One aspartate stands out on the target, the only acidic residue in a site made mostly of hydrophobic side chains and arginines. The target is a DUF1508 domain-containing protein from Catenulispora, possibly just one domain of it, and the binder is a 122-residue nanobody. All structures and binding effects here are computed, and none is measured.

Target sequence: MPAALVVRSAQDGELTWVLLAANGRPLARSASAYRTDEALVAAWRELVVDRDALSIRLGRDGSGPDWWWTAALPARSTGGPGGRGRRGGTGPGDGAVVARSARGYLRPDQCRSGASGFLSALSGFSSRLR

Starting nanobody: QVQLVESGGGSVQPGESLRLSCQASGRLSDLFLVAWYRQAPGKQRELVARISEDWIIYYGDSAWGRFTISRDNTRNTVYLQMTSLNVEDTAVYYCNGKEYGPGNPDEVNTYWGRGTQVTVSS

Folding the sequences together gives this model.
């Protein structure tokens, strides 16, 4: 089977997703919750389309000593003065975290391999978008 | 017209597994959404799982963690792998498919199979 996006209901009817590898192992999960299926699917498709702009960071935050990765997209331009290097902004546009590792890893090299697996799955998924 | 034919139902004991199949008469890739529903006696029909052509999947609460939906466009078949079955899973399982109308994306054609019985009893 190819990589699959599994949508899940949380409390209050909000939706999250988990990305599964071709072998069924969890690769990534959404960093946010979505109020509707349409919003989740739109955000997911945008993530897949804009995947080459993703910024991956590795770290040991969260509740334990494990390594985790996060993926962020650049802040959107709104056509306003909040752009990079502009006076009146709060600083360089920080990306919004859109995905994170589905699990913790014992070593940073394992975590990095997991992030690479996520990026590979996105590339495979992009060939299936309409 | 697309016909959907379910198979793989049967009687099993609690804890056992079954795999249901839904075979489409036309190209499965033309169905933008395929779903499994079930209806137990005296209950309303409920969504079990659905899968889009690009593999965006949703599981209903009753299926989460136990059931897996998948599709094989080369065999024109959608599968429901059911594990850890219990008595509350006893129902008729129906395949449902949705297709956009030719030349009109506002038109949605819906197809139902006739169902396959799953019975879980000790």
């Amino acid at each position: 089977m190819p990589a699959a996006l599994v949508v899940r209901s949380a409390q209050d009817g909000e939706l999250t997703w988990v990305l599964l590898a071709a072998n069924g192992r969890p690769l990534a999960r959404s960093a946010s919750a979505y109020r509707t299926d349409e919003a989740l699917v739109a955000a997911w498709r945008e993530l897949v389309v804009d995947r080459d702009a993703l910024s991956i960071r590795l770290g040991r935050d969260g509740s334990g000593p494990d390594w985790w990765w996060t993926a962020a997209l650049p802040a959107r331009s709104t056509g306003g003065p909040g752009g990079r290097g502009r006076r009146g902004g709060t600083g360089p546009g920080d990306g919004a975290v859109v995905a994170r590792s589905a699990r913790g890893y014992l070593r940073p090299d394992q975590c990095r391999s997991g992030a690479s697996g996520f990026l590979s799955a996105l590339s495979g998924f992009s060939s299936r978008l309409r | 017209q697309v016909q959907l034919v379910e198979s793989g139902g049967g009687s099993v004991q609690p804890g056992e597994s079954l795999r249901l199949s839904c075979q489409a008469s036309g190209r499965l890739s033309d169905l933008f959404l395929v779903a499994w529903y079930r209806q137990a006696p005296g209950k309303q029909r409920e969504l079990v799982a659905r899968i889009s052509e690009d593999w965006i999947i949703y599981y209903g609460d009753s299926a989460w963690g136990r059931f897996t939906i998948s599709r094989d466009n080369t065999r024109n078949t959608v599968y429901l792998q059911m594990t850890s079955l219990n008595v509350e899973d006893t129902a008729v399982y129906y395949c449902n498919g949705k297709e956009y109308g030719p030349g009109n994306p506002d038109e949605v054609n819906t197809y139902w199979g006739r169902g396959t019985q799953v019975t879980v009893s000790s």

Numbering runs sequentially along each chain and follows no antibody scheme. At the start, the binder's CDR2 lies along a strand near the target's N-terminus, with W55 and I57 hydrogen bonding backbone to backbone with target L5 and V7. Binder R50 and D54 form salt bridges with target D37 and R45, respectively, and framework residue W64 rests against target V6 and R8. The starting nanobody is the current lead until a design outranks it.

## Design 1: Y59R

Note re Y59R: predicted affinity for the target weakens sharply. In the lead, CDR2 residue Y59 rests against target V6. With arginine there, the complex cannot be modelled reliably, so there are no new contacts to read. A flexible, charged side chain is probably a poor substitute for a ring against valine, particularly with target R8 nearby.

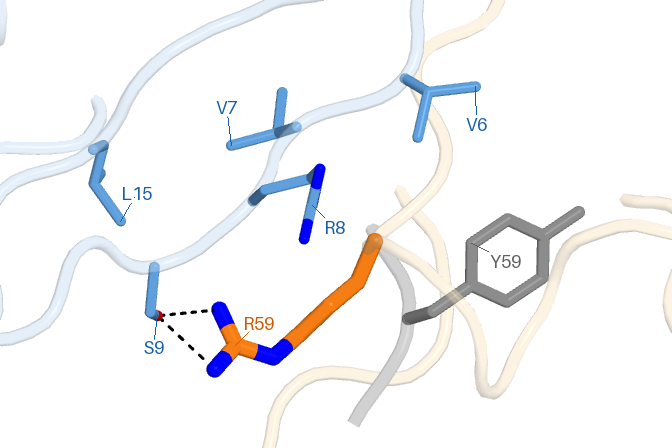
Y59R near target V6, V7 and R8, with the old side chain in gray, the new one in orange and target residues in blue. The close-ups each come from a single predicted structure, whose polar contacts are dashed; some don't hold up in repeat predictions, and the text doesn't count them.

## Design 2: D54Y

When D54Y is introduced into the current lead, predicted binding declines. D54, in CDR2, pairs with target R45 and lies against R128. Tyrosine keeps the R128 contact and reaches L129, but the salt bridge disappears. The added surface apparently does not make up for the lost charge.

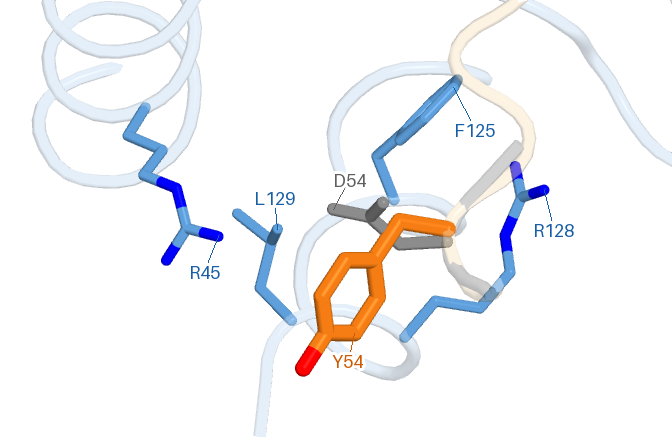
D54Y with target R45, R128 and L129.

## Design 3: W55Y

W55Y likely disfavors complex formation, and by a wide margin. The CDR2 tryptophan covers target M1, P2 and A4. Tyrosine retains P2, A4 and the backbone hydrogen bond to L5, but loses M1. A single ring may be too small for this nonpolar patch.

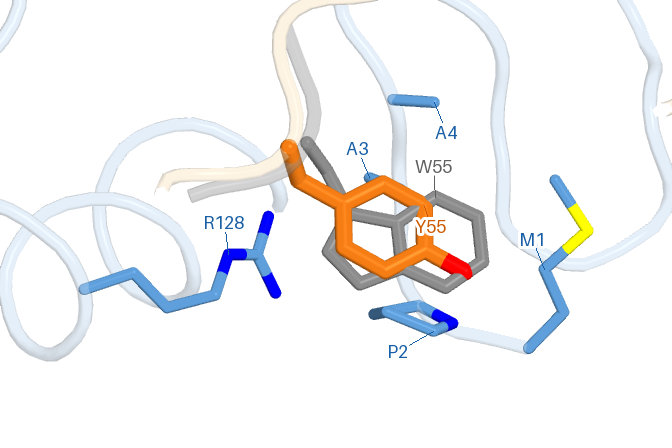
W55Y with target M1, P2 and A4.

## Design 4: I56V

A change is made to the binder: I56V. The predicted outcome for binding is a steep decline. I56, in CDR2, touches both L5 on the target's strand and V41 on a helix. Valine is just one methylene smaller, yet it yields no dependable model of the complex. The full length of isoleucine may be needed to fill the space between strand and helix.

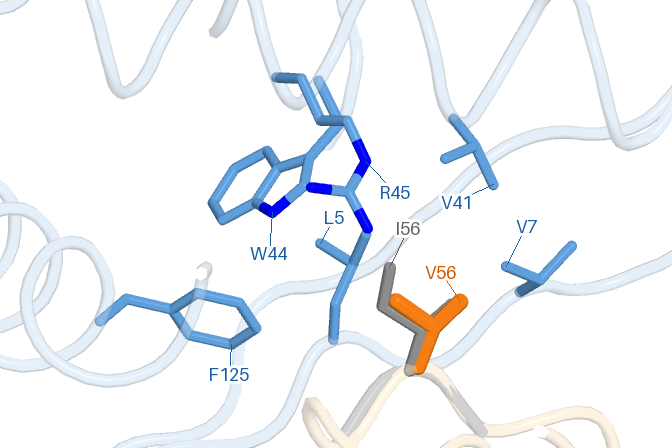
I56V with target L5, V41 and F125.

## Design 5: D54E

Note re D54E: predicted affinity improves. Like aspartate, glutamate forms a salt bridge with target R45. Its contact with R128 is now a hydrogen bond involving the backbone, and it also touches L129. Elsewhere, binder I56 loses contact with target V41. The extra methylene plausibly lets the residue hold R45 while fitting better against the target's C-terminal end. D54E is carried forward in the current lead.

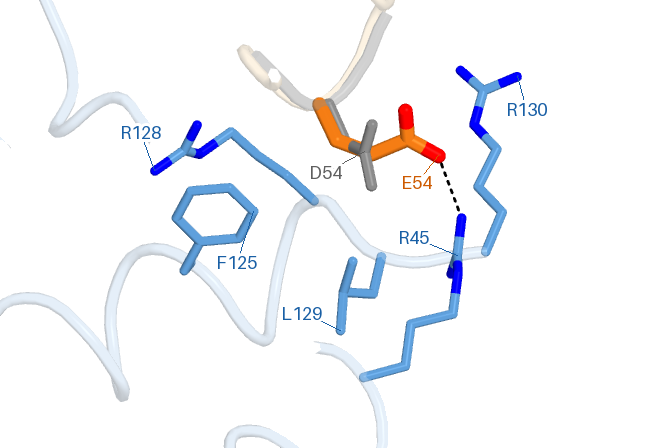
D54E with target R45, R128 and L129.

## Design 6: W55Y

When W55Y is introduced into the current lead, now carrying E54, predicted binding drops steeply. This time tyrosine keeps all of tryptophan's partners, target M1, P2, A4 and L5, and binder I56 regains target V41. The contacts do not explain the drop, and the loss of M1 in design 3 is unlikely to be the whole story.

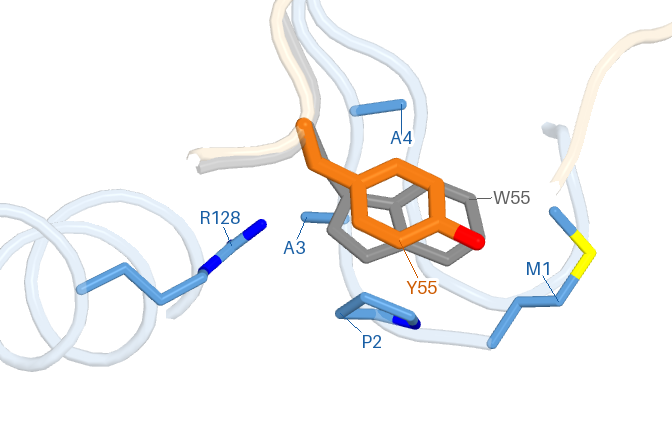
W55Y with target M1, P2, A4 and R128.

## Design 7: E54G

E54G is predicted to strongly disfavor complex formation. Glycine keeps the backbone hydrogen bond to target R128, but has no side chain to offer R45 or L129. Binder Y58 also loses its hydrogen bond to target S9. Removing charge and bulk together, and perhaps loosening the loop, could account for the size of the loss.

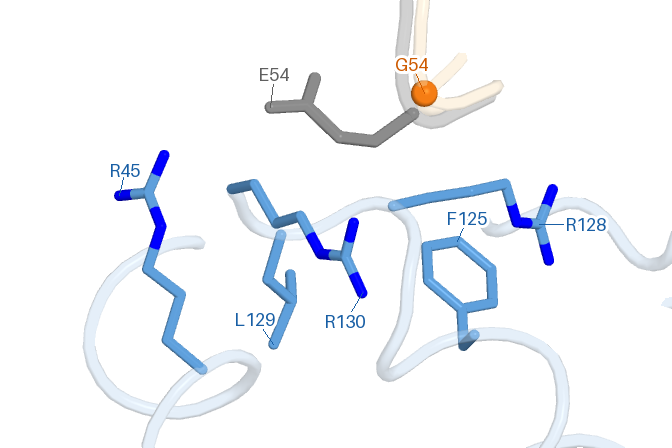
E54G with target R45, R128 and L129.

## Design 8: W55V

A change is made to the binder: W55V. Binding is expected to decline sharply. The tryptophan's coverage of target M1, P2 and A4 gives way to a complex too uncertain to interpret. Valine is hydrophobic and suits strands, but it probably lacks the broad, flat surface this patch calls for.

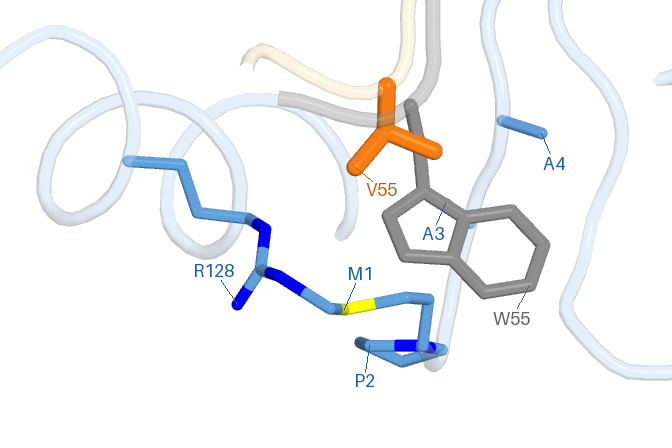
W55V with target M1, P2 and A4.

## Design 9: I57F

Note re I57F: modelled affinity weakens greatly. I57 is central to the CDR2 pairing, with backbone hydrogen bonds to target L5 and V7 and a side chain against V6. The phenylalanine design has no trustworthy bound arrangement. Beta-branched isoleucine favors an extended backbone, and a bulky ring may disturb that geometry or crowd its neighbors.

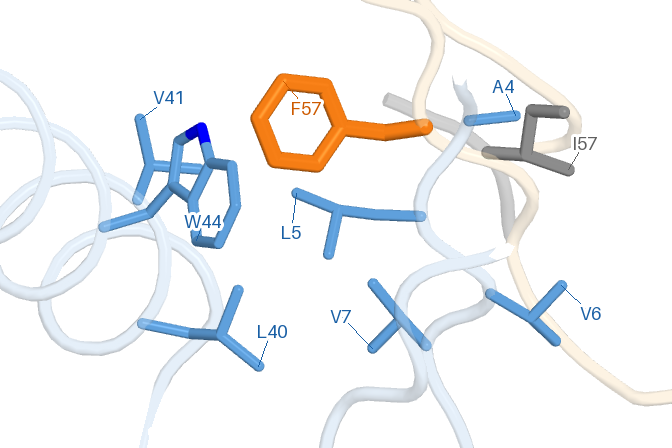
I57F with target L5, V6 and V7.

## Design 10: T110S

When T110S is introduced into the current lead, predicted binding holds roughly steady. This CDR3 position makes no lasting contact with the target as either threonine or serine, so the missing methyl group presumably matters little. The lead keeps T110.

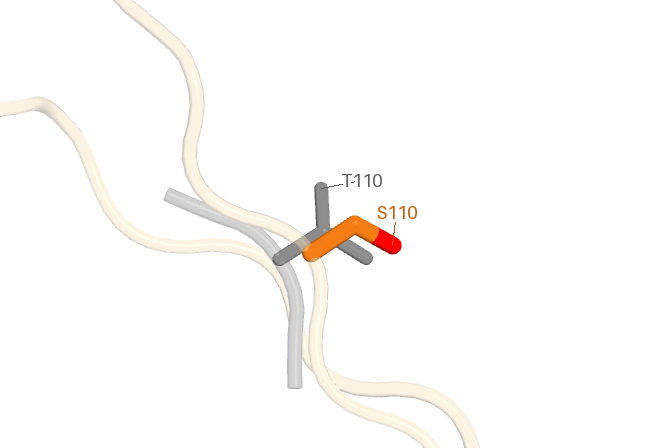
T110S, with no target residue close enough to be drawn.

## Design 11: E54I

E54I likely disfavors complex formation. Isoleucine keeps the backbone hydrogen bond to target R128 and leans against that residue, but gives up the R45 salt bridge and the L129 contact. As with tyrosine, uncharged bulk seems unable to replace the acid, although the predicted loss is smaller than with glycine.

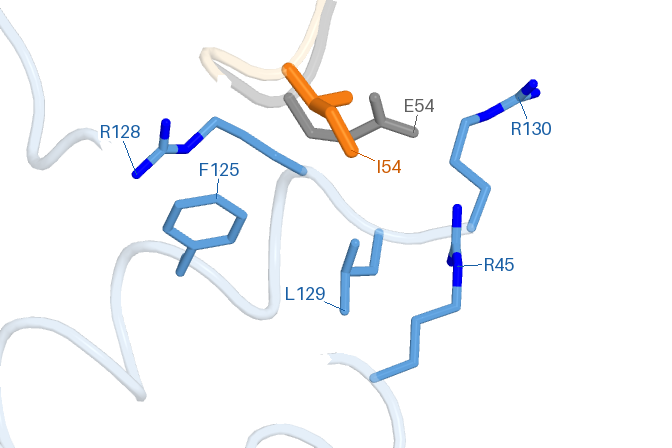
E54I with target R45, R128 and L129.

## Design 12: Y59A

A change is made to the binder: Y59A. The computed outcome for binding is a decline. Where tyrosine rests against target V6, alanine only grazes V6 and V7. This suggests that the ring supplies useful packing, and that trimming it costs less than replacing it with arginine.

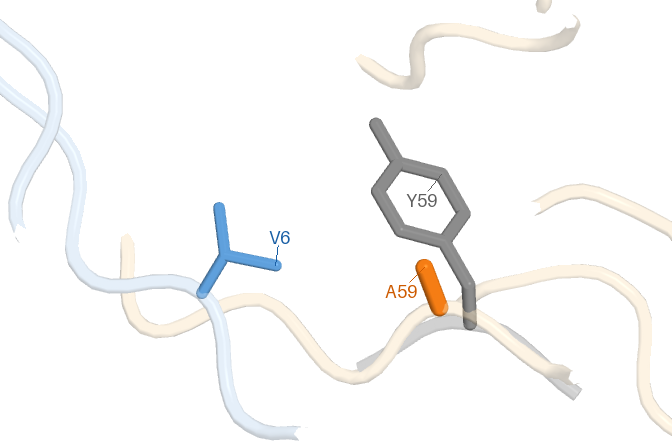
Y59A with target V6.

## Design 13: Y58D

Note re Y58D: predicted affinity falls a long way. In the lead, CDR2 residue Y58 lies against target V7 and hydrogen bonds to S9. With aspartate, the binder's placement becomes uncertain. The short acid offers little nonpolar surface to V7, and it may also be repelled by target D37.

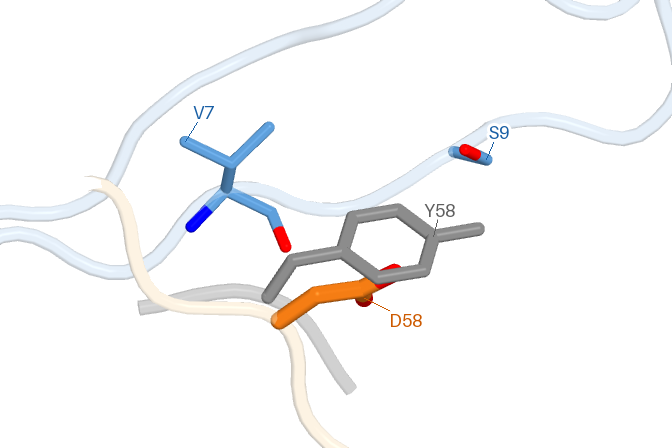
Y58D with target V7 and S9.

## Design 14: Y59R

When Y59R is introduced into the current lead, predicted binding declines steeply. The ring against target V6 is removed and, as in design 1, no reliable complex emerges. Arginine fares poorly here whether binder position 54 holds aspartate or glutamate.

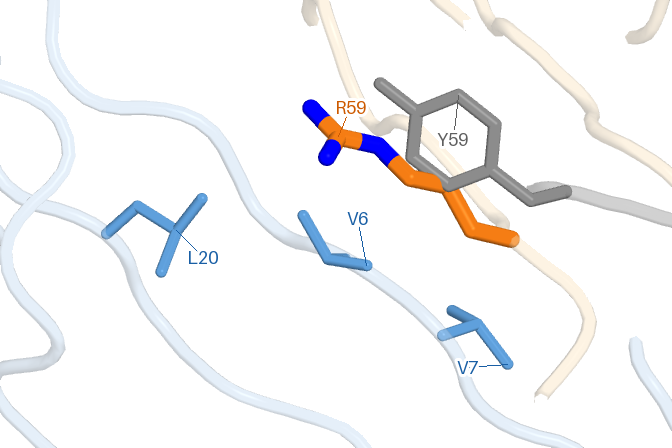
Y59R with target V6, V7 and L20.

## Design 15: W55F

W55F is expected to heavily disfavor complex formation. Phenylalanine keeps target M1, P2 and A4 and the backbone bond to L5, and adds a contact with R128. Binder I56 regains target V41, while E54 loses its hydrogen bond to R128. These shifts hardly explain so large a loss. Since tyrosine and valine also fall short, the size and shape of the indole ring seem to matter.

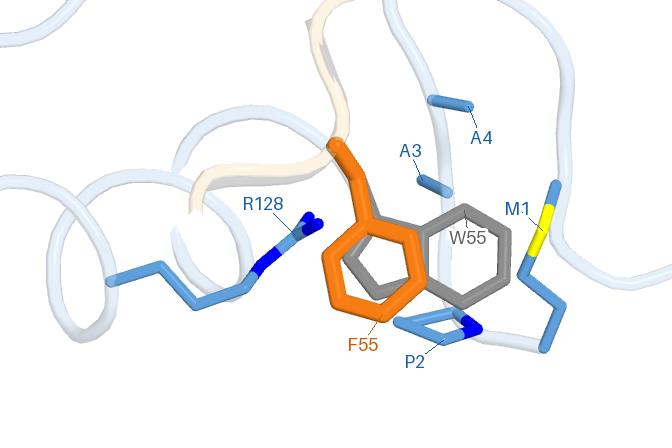
W55F with target M1, P2, A4 and R128.

## Design 16: Y58K

A change is made to the binder: Y58K. The predicted outcome for binding is an improvement. Lysine gives up the hydrogen bond to target S9, keeps the contact with V7 and forms a salt bridge with D37, which binder R50 also engages. Its methylenes probably stand in for the ring while its amine reaches the acid, a reading consistent with the poor result for aspartate. Y58K joins D54E in the current lead.

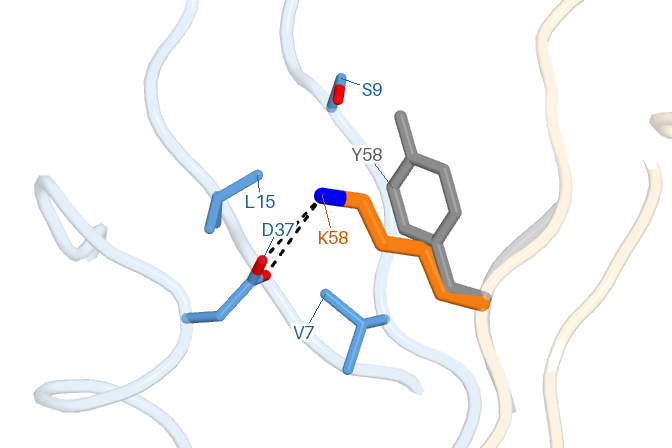
Y58K with target V7, S9 and D37.

## Design 17: I57Y

Note re I57Y: predicted affinity weakens severely. Isoleucine pairs with target L5 and V7 and touches V6, whereas tyrosine leaves the complex without a credible model. Both aromatic replacements behave alike, which points to ring bulk or the loss of beta-branching more than to the hydroxyl.

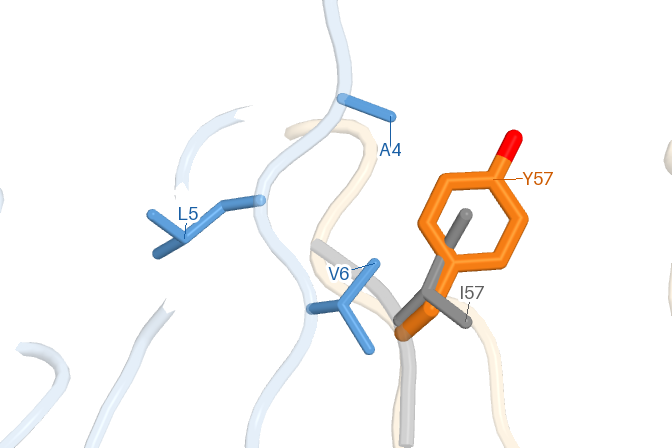
I57Y with target A4, L5 and V6.

## Design 18: S29L

When S29L is introduced into the current lead, modelled binding stays about the same. S29, in CDR1, only brushes target R130, and leucine makes no persistent contact. The position appears too peripheral for added hydrophobic surface to help, and the lead keeps S29.

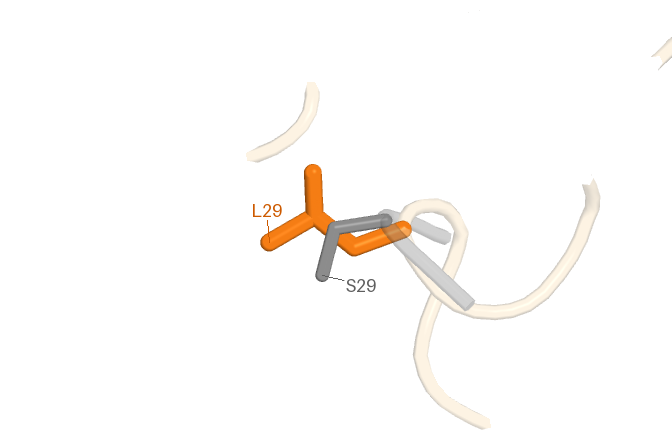
S29L, with no target residue near enough to appear.

## The final design

The best design overall is design 16, which carries D54E and Y58K and is predicted to bind far better than the starting nanobody. Its interface is modelled with confidence. In that model, binder E54 lies against both target R128 and L129, and I56 touches L5, V41 and F125.

Final sequence: QVQLVESGGGSVQPGESLRLSCQASGRLSDLFLVAWYRQAPGKQRELVARISEEWIIKYGDSAWGRFTISRDNTRNTVYLQMTSLNVEDTAVYYCNGKEYGPGNPDEVNTYWGRGTQVTVSS

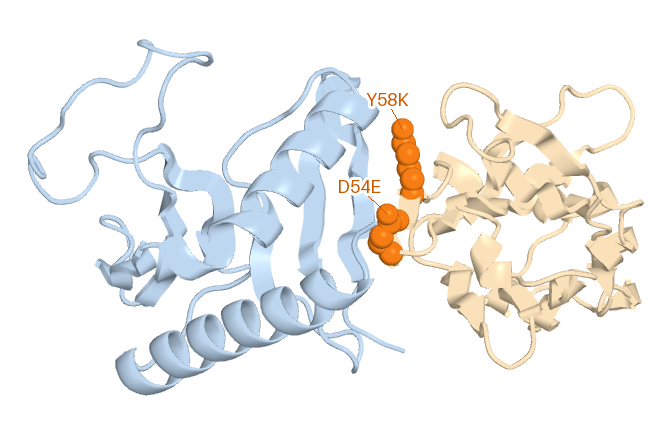
The whole final complex, with the target in pale blue, the binder in pale orange and the side chains that differ from the start as orange spheres.

## What this target wants

The predictions favor a binder whose CDR2 pairs with the target's strand at L5 and V7 and covers the surrounding nonpolar surface closely. That means tryptophan at binder position 55 over target M1, P2 and A4, isoleucine at 56 between strand and helix, and isoleucine at 57 and tyrosine at 59 against V6. Binder R50 and W64 also sit in the interface, but neither is varied, so their importance is untested.

The predicted gains come from long, charged side chains that reach an opposite charge and also touch a hydrophobic neighbor. Glutamate at binder position 54 serves target R45 and L129, and lysine at 58 serves D37 and V7.

The predictions argue against uncharged residues at 54, smaller side chains at 55 or 56, aromatic rings at 57, aspartate at 58, and arginine or alanine at 59. Even conservative swaps at 55 and 56 carry a large computed cost, while the changes tried at peripheral positions 29 and 110 make little difference.